# A three-helix minibinder against Cmr5

## The starting interface

The target is Cmr5, a CRISPR type III-B/RAMP module-associated protein. All structures and binding effects described here are computational predictions rather than measurements.

Target sequence: MMNIDRLCAEIGFLIPREDIDVSKQENVIRKALAILSQEGIFAYIIYLESEGGNIKWDTGKEKIGDDEKSHRLITFYSAKLLNKLNKLNFPDEVFEPENEKIKLLLKGAEDRTDPDPLWNQLTKKLRNELTKSGSILEDIHQMFFIKQVLEQMLTYALYRARSLR

Starting design: MSEEIEEFVEKNLPRVLELVEESDLPLSEEKKERIVRYLLLYNFAEEFGVEFEDIADEFEEIFLKVLKKEKS

The 72-residue binder lies across helices near both ends of the target chain. Its first helix and following loop, through L19, S23, D24, L25 and L27, meet target L158, Y159, R162 and S163. Helix 2 lays I35, Y38, L39 and Y42 over a surface that includes target F13, L14, Y156, Y159 and R160, while R34 pairs with target D5. Helix 3 contributes F52 and A56, and its E53, D57 and E60 form salt bridges with target R6.

Edits always refer to the binder, and each variant is built from and compared with the best design so far.

## The central helix and its flanks

E22Q/I35E/F52A alters E22, which grazes target R162, I35, which rests on target Y156 and Y159, and F52, which covers target R6, E10 and F13. The variant scores far below the starting design and cannot be placed reliably. Putting a charge against the tyrosines and removing a large ring are both plausible causes.

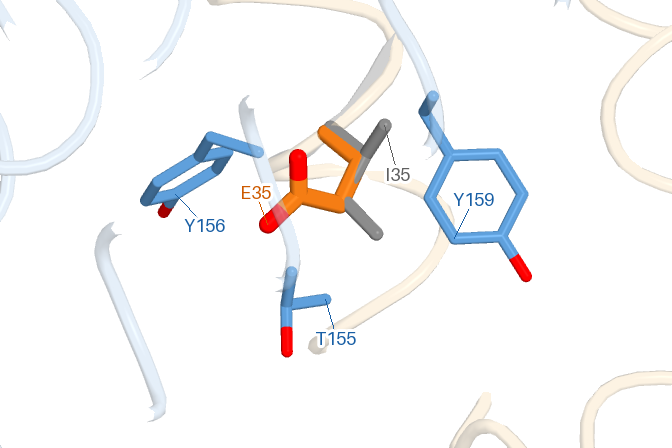
I35E near target T155, Y156 and Y159, laid onto the earlier pose, with the old side chain gray, the new one orange and target residues blue. The close-ups each come from a single predicted structure, whose polar contacts are dashed; the text follows the consensus of the predictions, so the two can differ.

E6R reverses a charge on helix 1 at a position with no persistent target contact. It underperforms in silico. The arginine also stays clear of the target, so the contacts do not explain the loss.

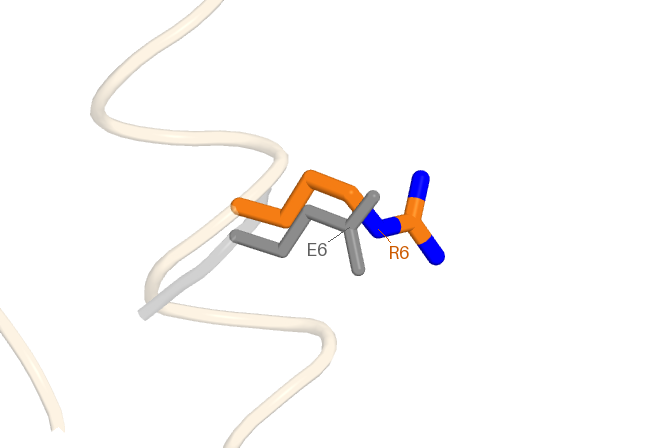
E6R, with no target residue near enough to draw.

E22D/L27Y/Y42W shortens the acid beside target R162 and enlarges both L27, which lies on target Y159, and Y42, which lies on target F13, L14 and R160. The combination is expected to hurt binding. Y27 gains a hydrogen bond to target T155 and W42 extends to target E10, so added contacts need not improve a design; the larger rings may fit less comfortably.

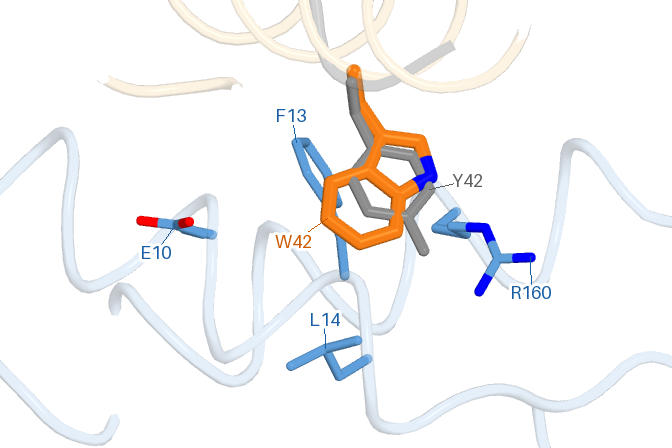
Y42W among target E10, F13, L14 and R160.

I35L/Y42R/E53K reshapes I35 against the target tyrosines, replaces the ring over target F13 and L14, and reverses the acid paired with target R6. It scores far below the starting design, with no dependable binding mode. Repulsion is a reasonable guess, since both new positive charges would lie near target arginines, R160 and R6.

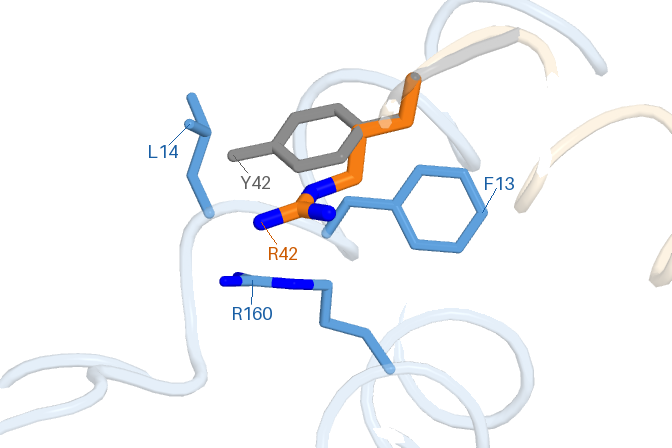
Y42R laid onto the earlier pose, near target F13, L14 and R160.

## The loop beside target Y159

S23E/L27D/Y42I replaces S23, which hydrogen-bonds to target Y159, L27, which leans on the same ring, and Y42 over target F13, L14 and R160. The variant underperforms badly in silico. E23 forms salt bridges with target R30 and R162, but D24 loses its own, D27 disengages and I42 does not reach target L14. The new ion pairs apparently cannot repay the lost nonpolar contact.

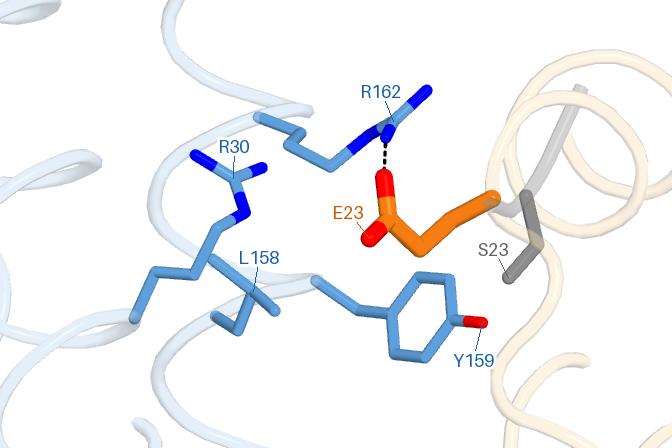
S23E with target R30, L158, Y159 and R162.

S23Y alone puts a large ring in place of the serine bonded to target Y159. The predicted harm is large. The binder adopts a different pose, with Y23 against target I46, E49 and R127, suggesting that the original site has no room for it.

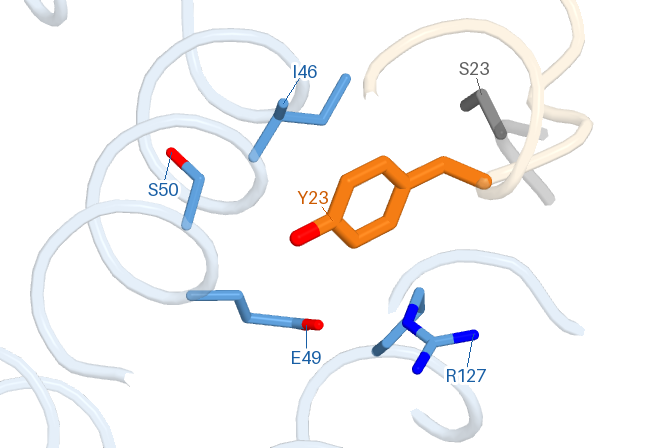
S23Y near target I46, E49, S50 and R127, with the old binder laid onto the new pose.

## The surface around target R6 and F13

L39K/F52L/A56L changes L39, which touches target F13, Y159 and R160, F52, which touches target R6, E10 and F13, and A56, which abuts target R6. The result falls far below the starting design, and no pose is well supported. Lysine probably suits the nonpolar patch beside target R160 poorly, although either leucine could contribute.

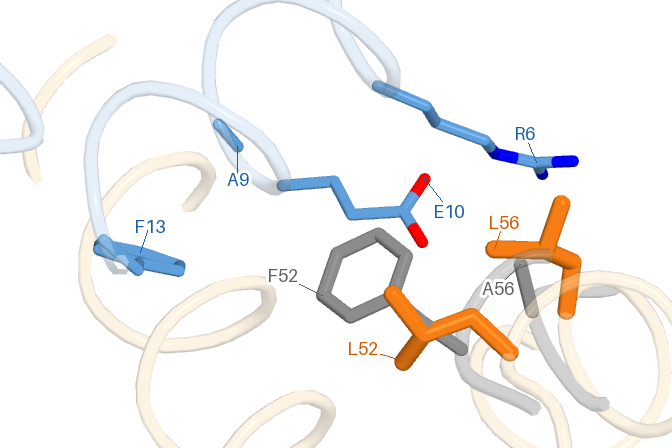
F52L and A56L laid onto the earlier pose, near target R6, A9, E10 and F13.

A56Q lengthens the small side chain against target R6. It is expected to hurt binding substantially. The pose shifts, Q56 finds no lasting partner, F52 leaves target F13 and D57 loses its salt bridge to target R6. Alanine may be what allows helix 3 to approach closely.

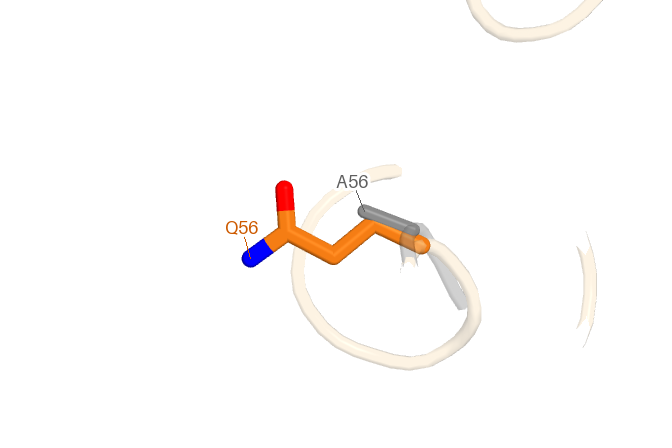
A56Q with the old binder laid onto the new pose and no target residue near enough to draw.

K31M/Y42V/E61K edits K31, which brushes target Q152, T155 and Y156, Y42 over target F13, L14 and R160, and E61, which has no regular partner. The variant scores about level with the starting design and is not kept. V42 loses target L14, but M31 settles on target T155 and Y156, and binder N43 and E46 engage target R160. Gains and losses may cancel.

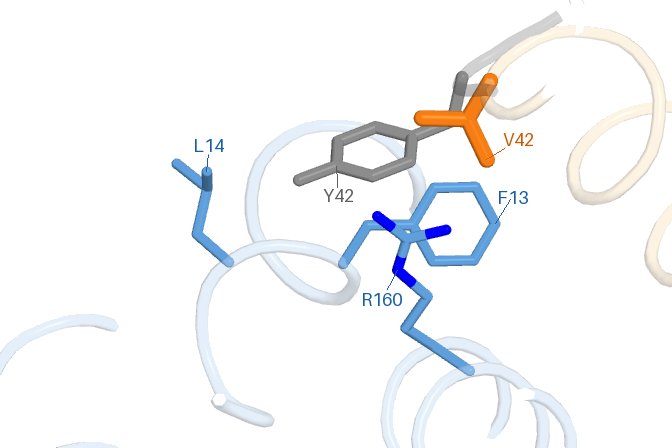
Y42V with target F13, L14 and R160.

Y42F removes only the hydroxyl from the ring on target F13, L14 and R160. It outperforms the starting design in silico and becomes the best design so far. F42 keeps the same neighbors, so the likely gain is that a polar group without a hydrogen-bonding partner on the target no longer has to shed water.

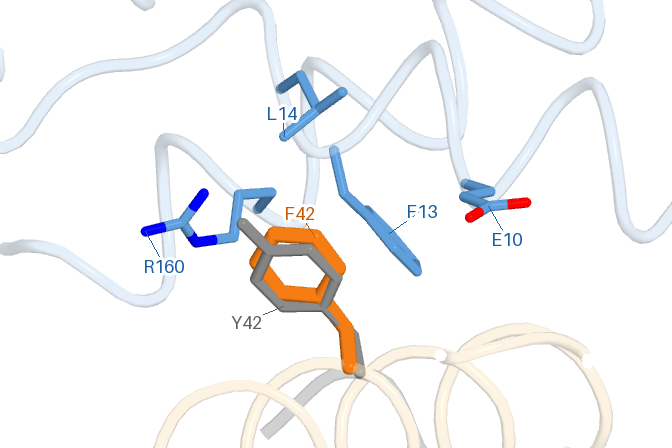
Y42F among target E10, F13, L14 and R160.

L25T/F42Y/F52Y makes L25, which rests on target L158, more polar, and adds hydroxyls to the two rings that share target F13. It scores far below the best design so far, and its placement is uncertain. Restoring Y42 presumably gives back the previous gain, and the other edits may further weaken nonpolar packing.

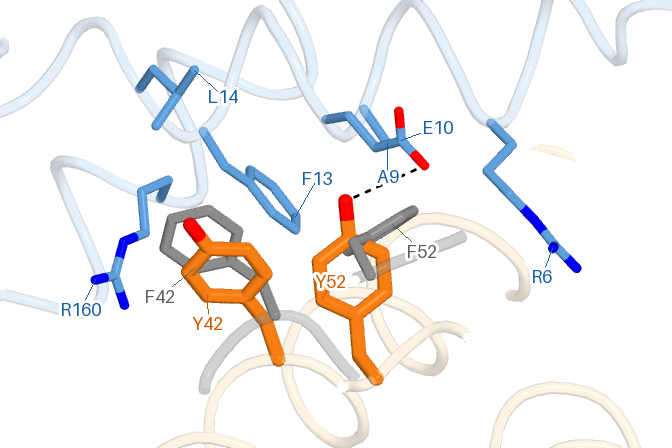
F42Y and F52Y with target R6, A9, E10, F13, L14 and R160.

R34E/Y38L/A56V reverses the charge paired with target D5, shrinks the ring spanning target D5, R6, A9, F13 and Y156, and enlarges the alanine at target R6. Predicted binding suffers heavily. E34 now faces a like charge, L38 no longer reaches target D5 or R6, and V56 stays on target R6 while D57 loses its bridge. Any of the three could be responsible.

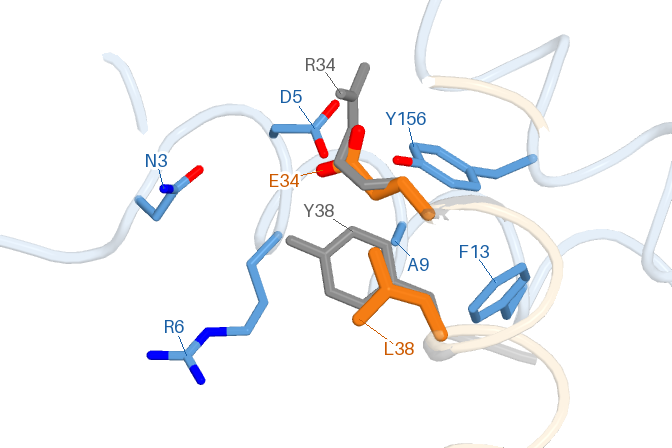
Y38L and R34E with target N3, D5, R6, A9, F13 and Y156.

## The edges at target R162 and R6

L19F enlarges the helix 1 residue lying on target R162 and S163. The variant underperforms by a wide margin in silico. The pose shifts, bringing F19 against target S50, N54 and I55 and pulling F52 off target F13. In this sequence, the ring seems hard to accommodate in the original orientation.

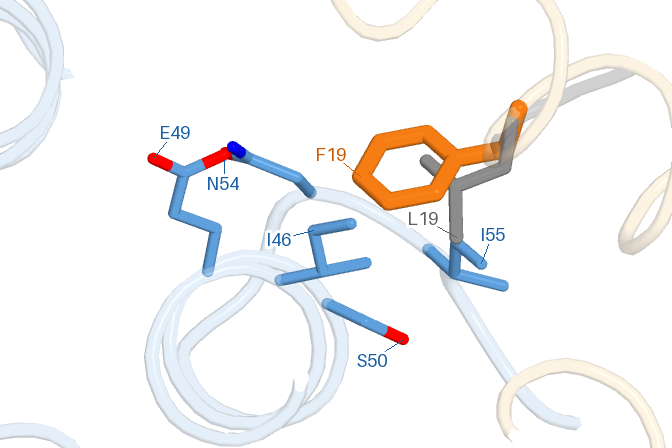
L19F near target I46, E49, S50, N54 and I55, with the old binder laid onto the new pose.

A56D places an acid where alanine touches target R6. It scores far below the best design so far. D56 does form a salt bridge with that arginine, but D57 loses its own and the binder moves. Close fit appears to matter more here than complementary charge.

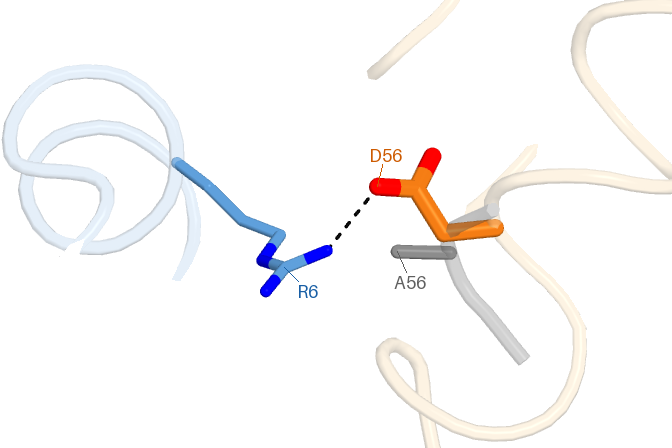
A56D beside target R6.

S23G removes the side chain that hydrogen-bonds to target Y159. The edit is expected to help and is carried forward with Y42F. G23 only skims target Y159 and R162, but V20 now rests on that tyrosine and the L19 backbone hydrogen-bonds to that arginine. Glycine probably lets the end of helix 1 sit closer, consistent with the poor results for larger residues here.

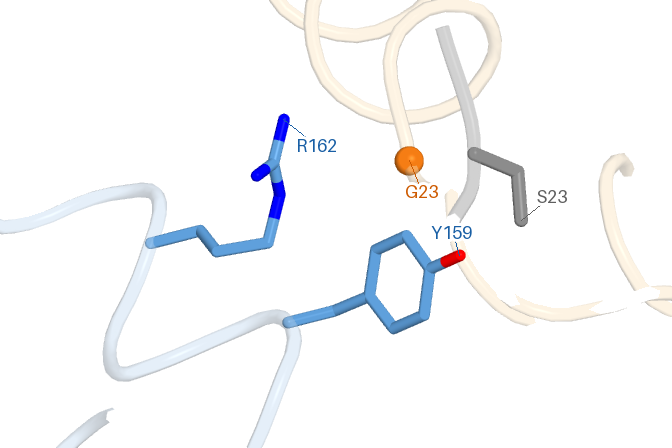
S23G beside target Y159 and R162.

L19F/R37Q/E53S revisits L19 on target R162 and S163, neutralizes the unengaged R37, and replaces E53, which pairs with target R6 but lies near the like-charged target E10. It outperforms the best design so far in silico, and all three edits are kept. F19 now retains the leucine's contacts, S53 merely grazes target E10, and E60 bridges to target R6, while R34 lets go of target D5. G23 may have made room for the ring, and S53 may relieve repulsion, but no edit can be credited separately.

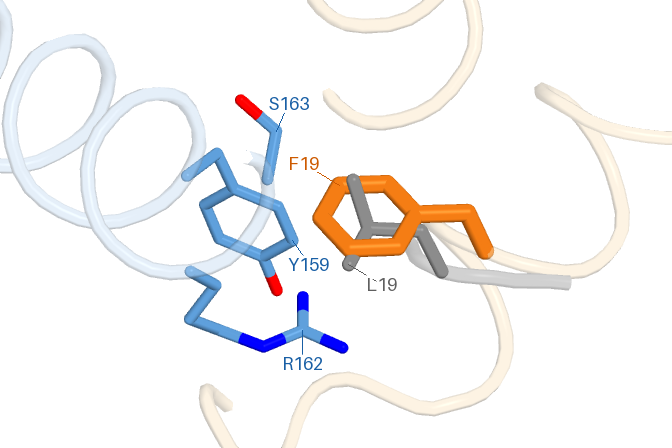
L19F with target Y159, R162 and S163.

## Helices 2 and 3 across the site

A56L, now on its own, enlarges the alanine against target R6. It scores far below the best design so far. L56 still touches the arginine, and R34 and Y38 gain polar links to target D5, so the contacts offer little explanation. Every larger residue tried here accompanies a steep decline, which points to limited space.

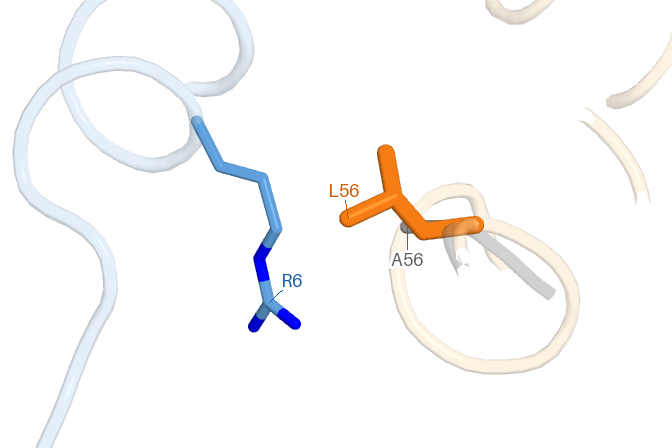
A56L beside target R6.

K31Q neutralizes a lysine that now makes no consistent target contact. Predicted binding is essentially unchanged, and the edit is not adopted. Q31 is likewise unengaged, and the return of the salt bridge between R34 and target D5 brings no evident benefit.

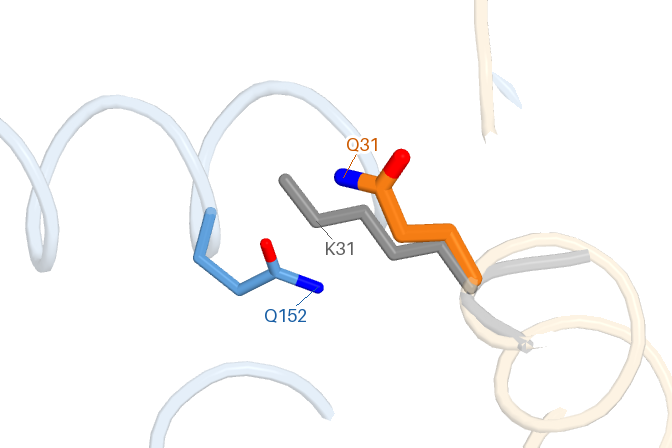
K31Q near target Q152.

L39Q/F52D/A56L puts polar residues in place of L39, on target F13 and R160, and F52, on target E10 and F13, and again enlarges A56 at target R6. The variant underperforms severely in silico. Q39 hydrogen-bonds to target S163 instead, D52 loses contact and F42 leaves target L14. Uncovering target F13 is probably costly, although A56L alone already causes a large drop.

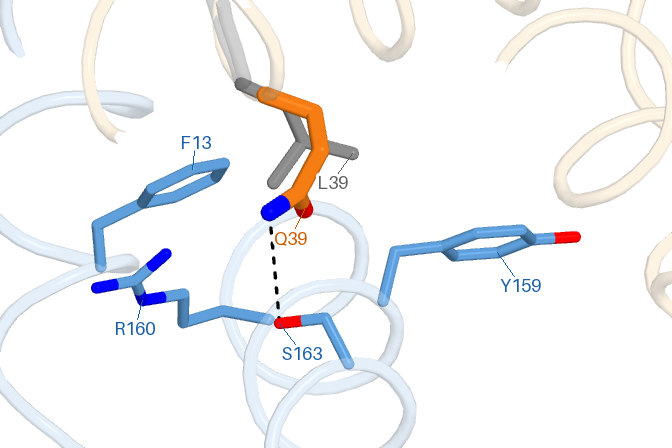
L39Q with target F13, Y159, R160 and S163.

## What the predictions favor on Cmr5

The best design overall carries L19F/S23G/R37Q/Y42F/E53S. It scores far above the starting design, and its interface is predicted with confidence.

Final design: MSEEIEEFVEKNLPRVLEFVEEGDLPLSEEKKERIVQYLLLFNFAEEFGVEFSDIADEFEEIFLKVLKKEKS

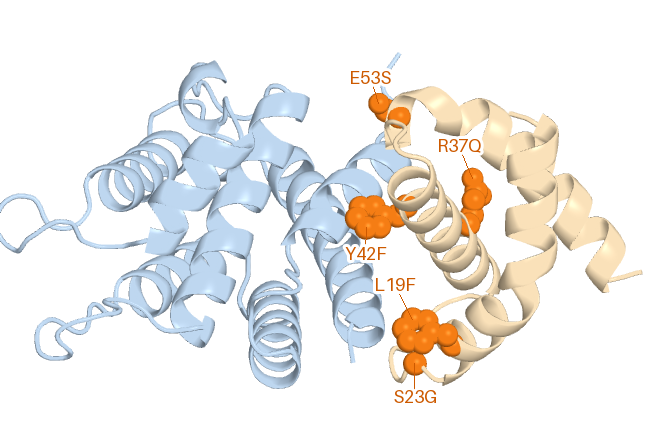
The final complex, with the target pale blue, the binder pale orange and side chains that differ from the start as orange spheres.

The predictions favor a largely nonpolar center. Binder Y38, L39, F42 and F52 surround target F13, while V20, L25, L27 and I35 cover target Y159. Phenylalanine is preferred to tyrosine at position 42. Variants that put charges into these clusters fare poorly, although each also carries other edits.

Two binder positions favor very small residues: glycine at 23, beside target Y159 and R162, and alanine at 56, against target R6. Position 19 supplies a hydrophobic side chain on target R162 and S163, with phenylalanine succeeding only alongside G23, Q37 and S53.

At the rim, binder acids meet target arginines, D24 pairing with R30, and D57 and E60 with R6. The predictions argue against bulk at positions 23 and 56, and against giving up close nonpolar fit for an extra salt bridge or hydrogen bond.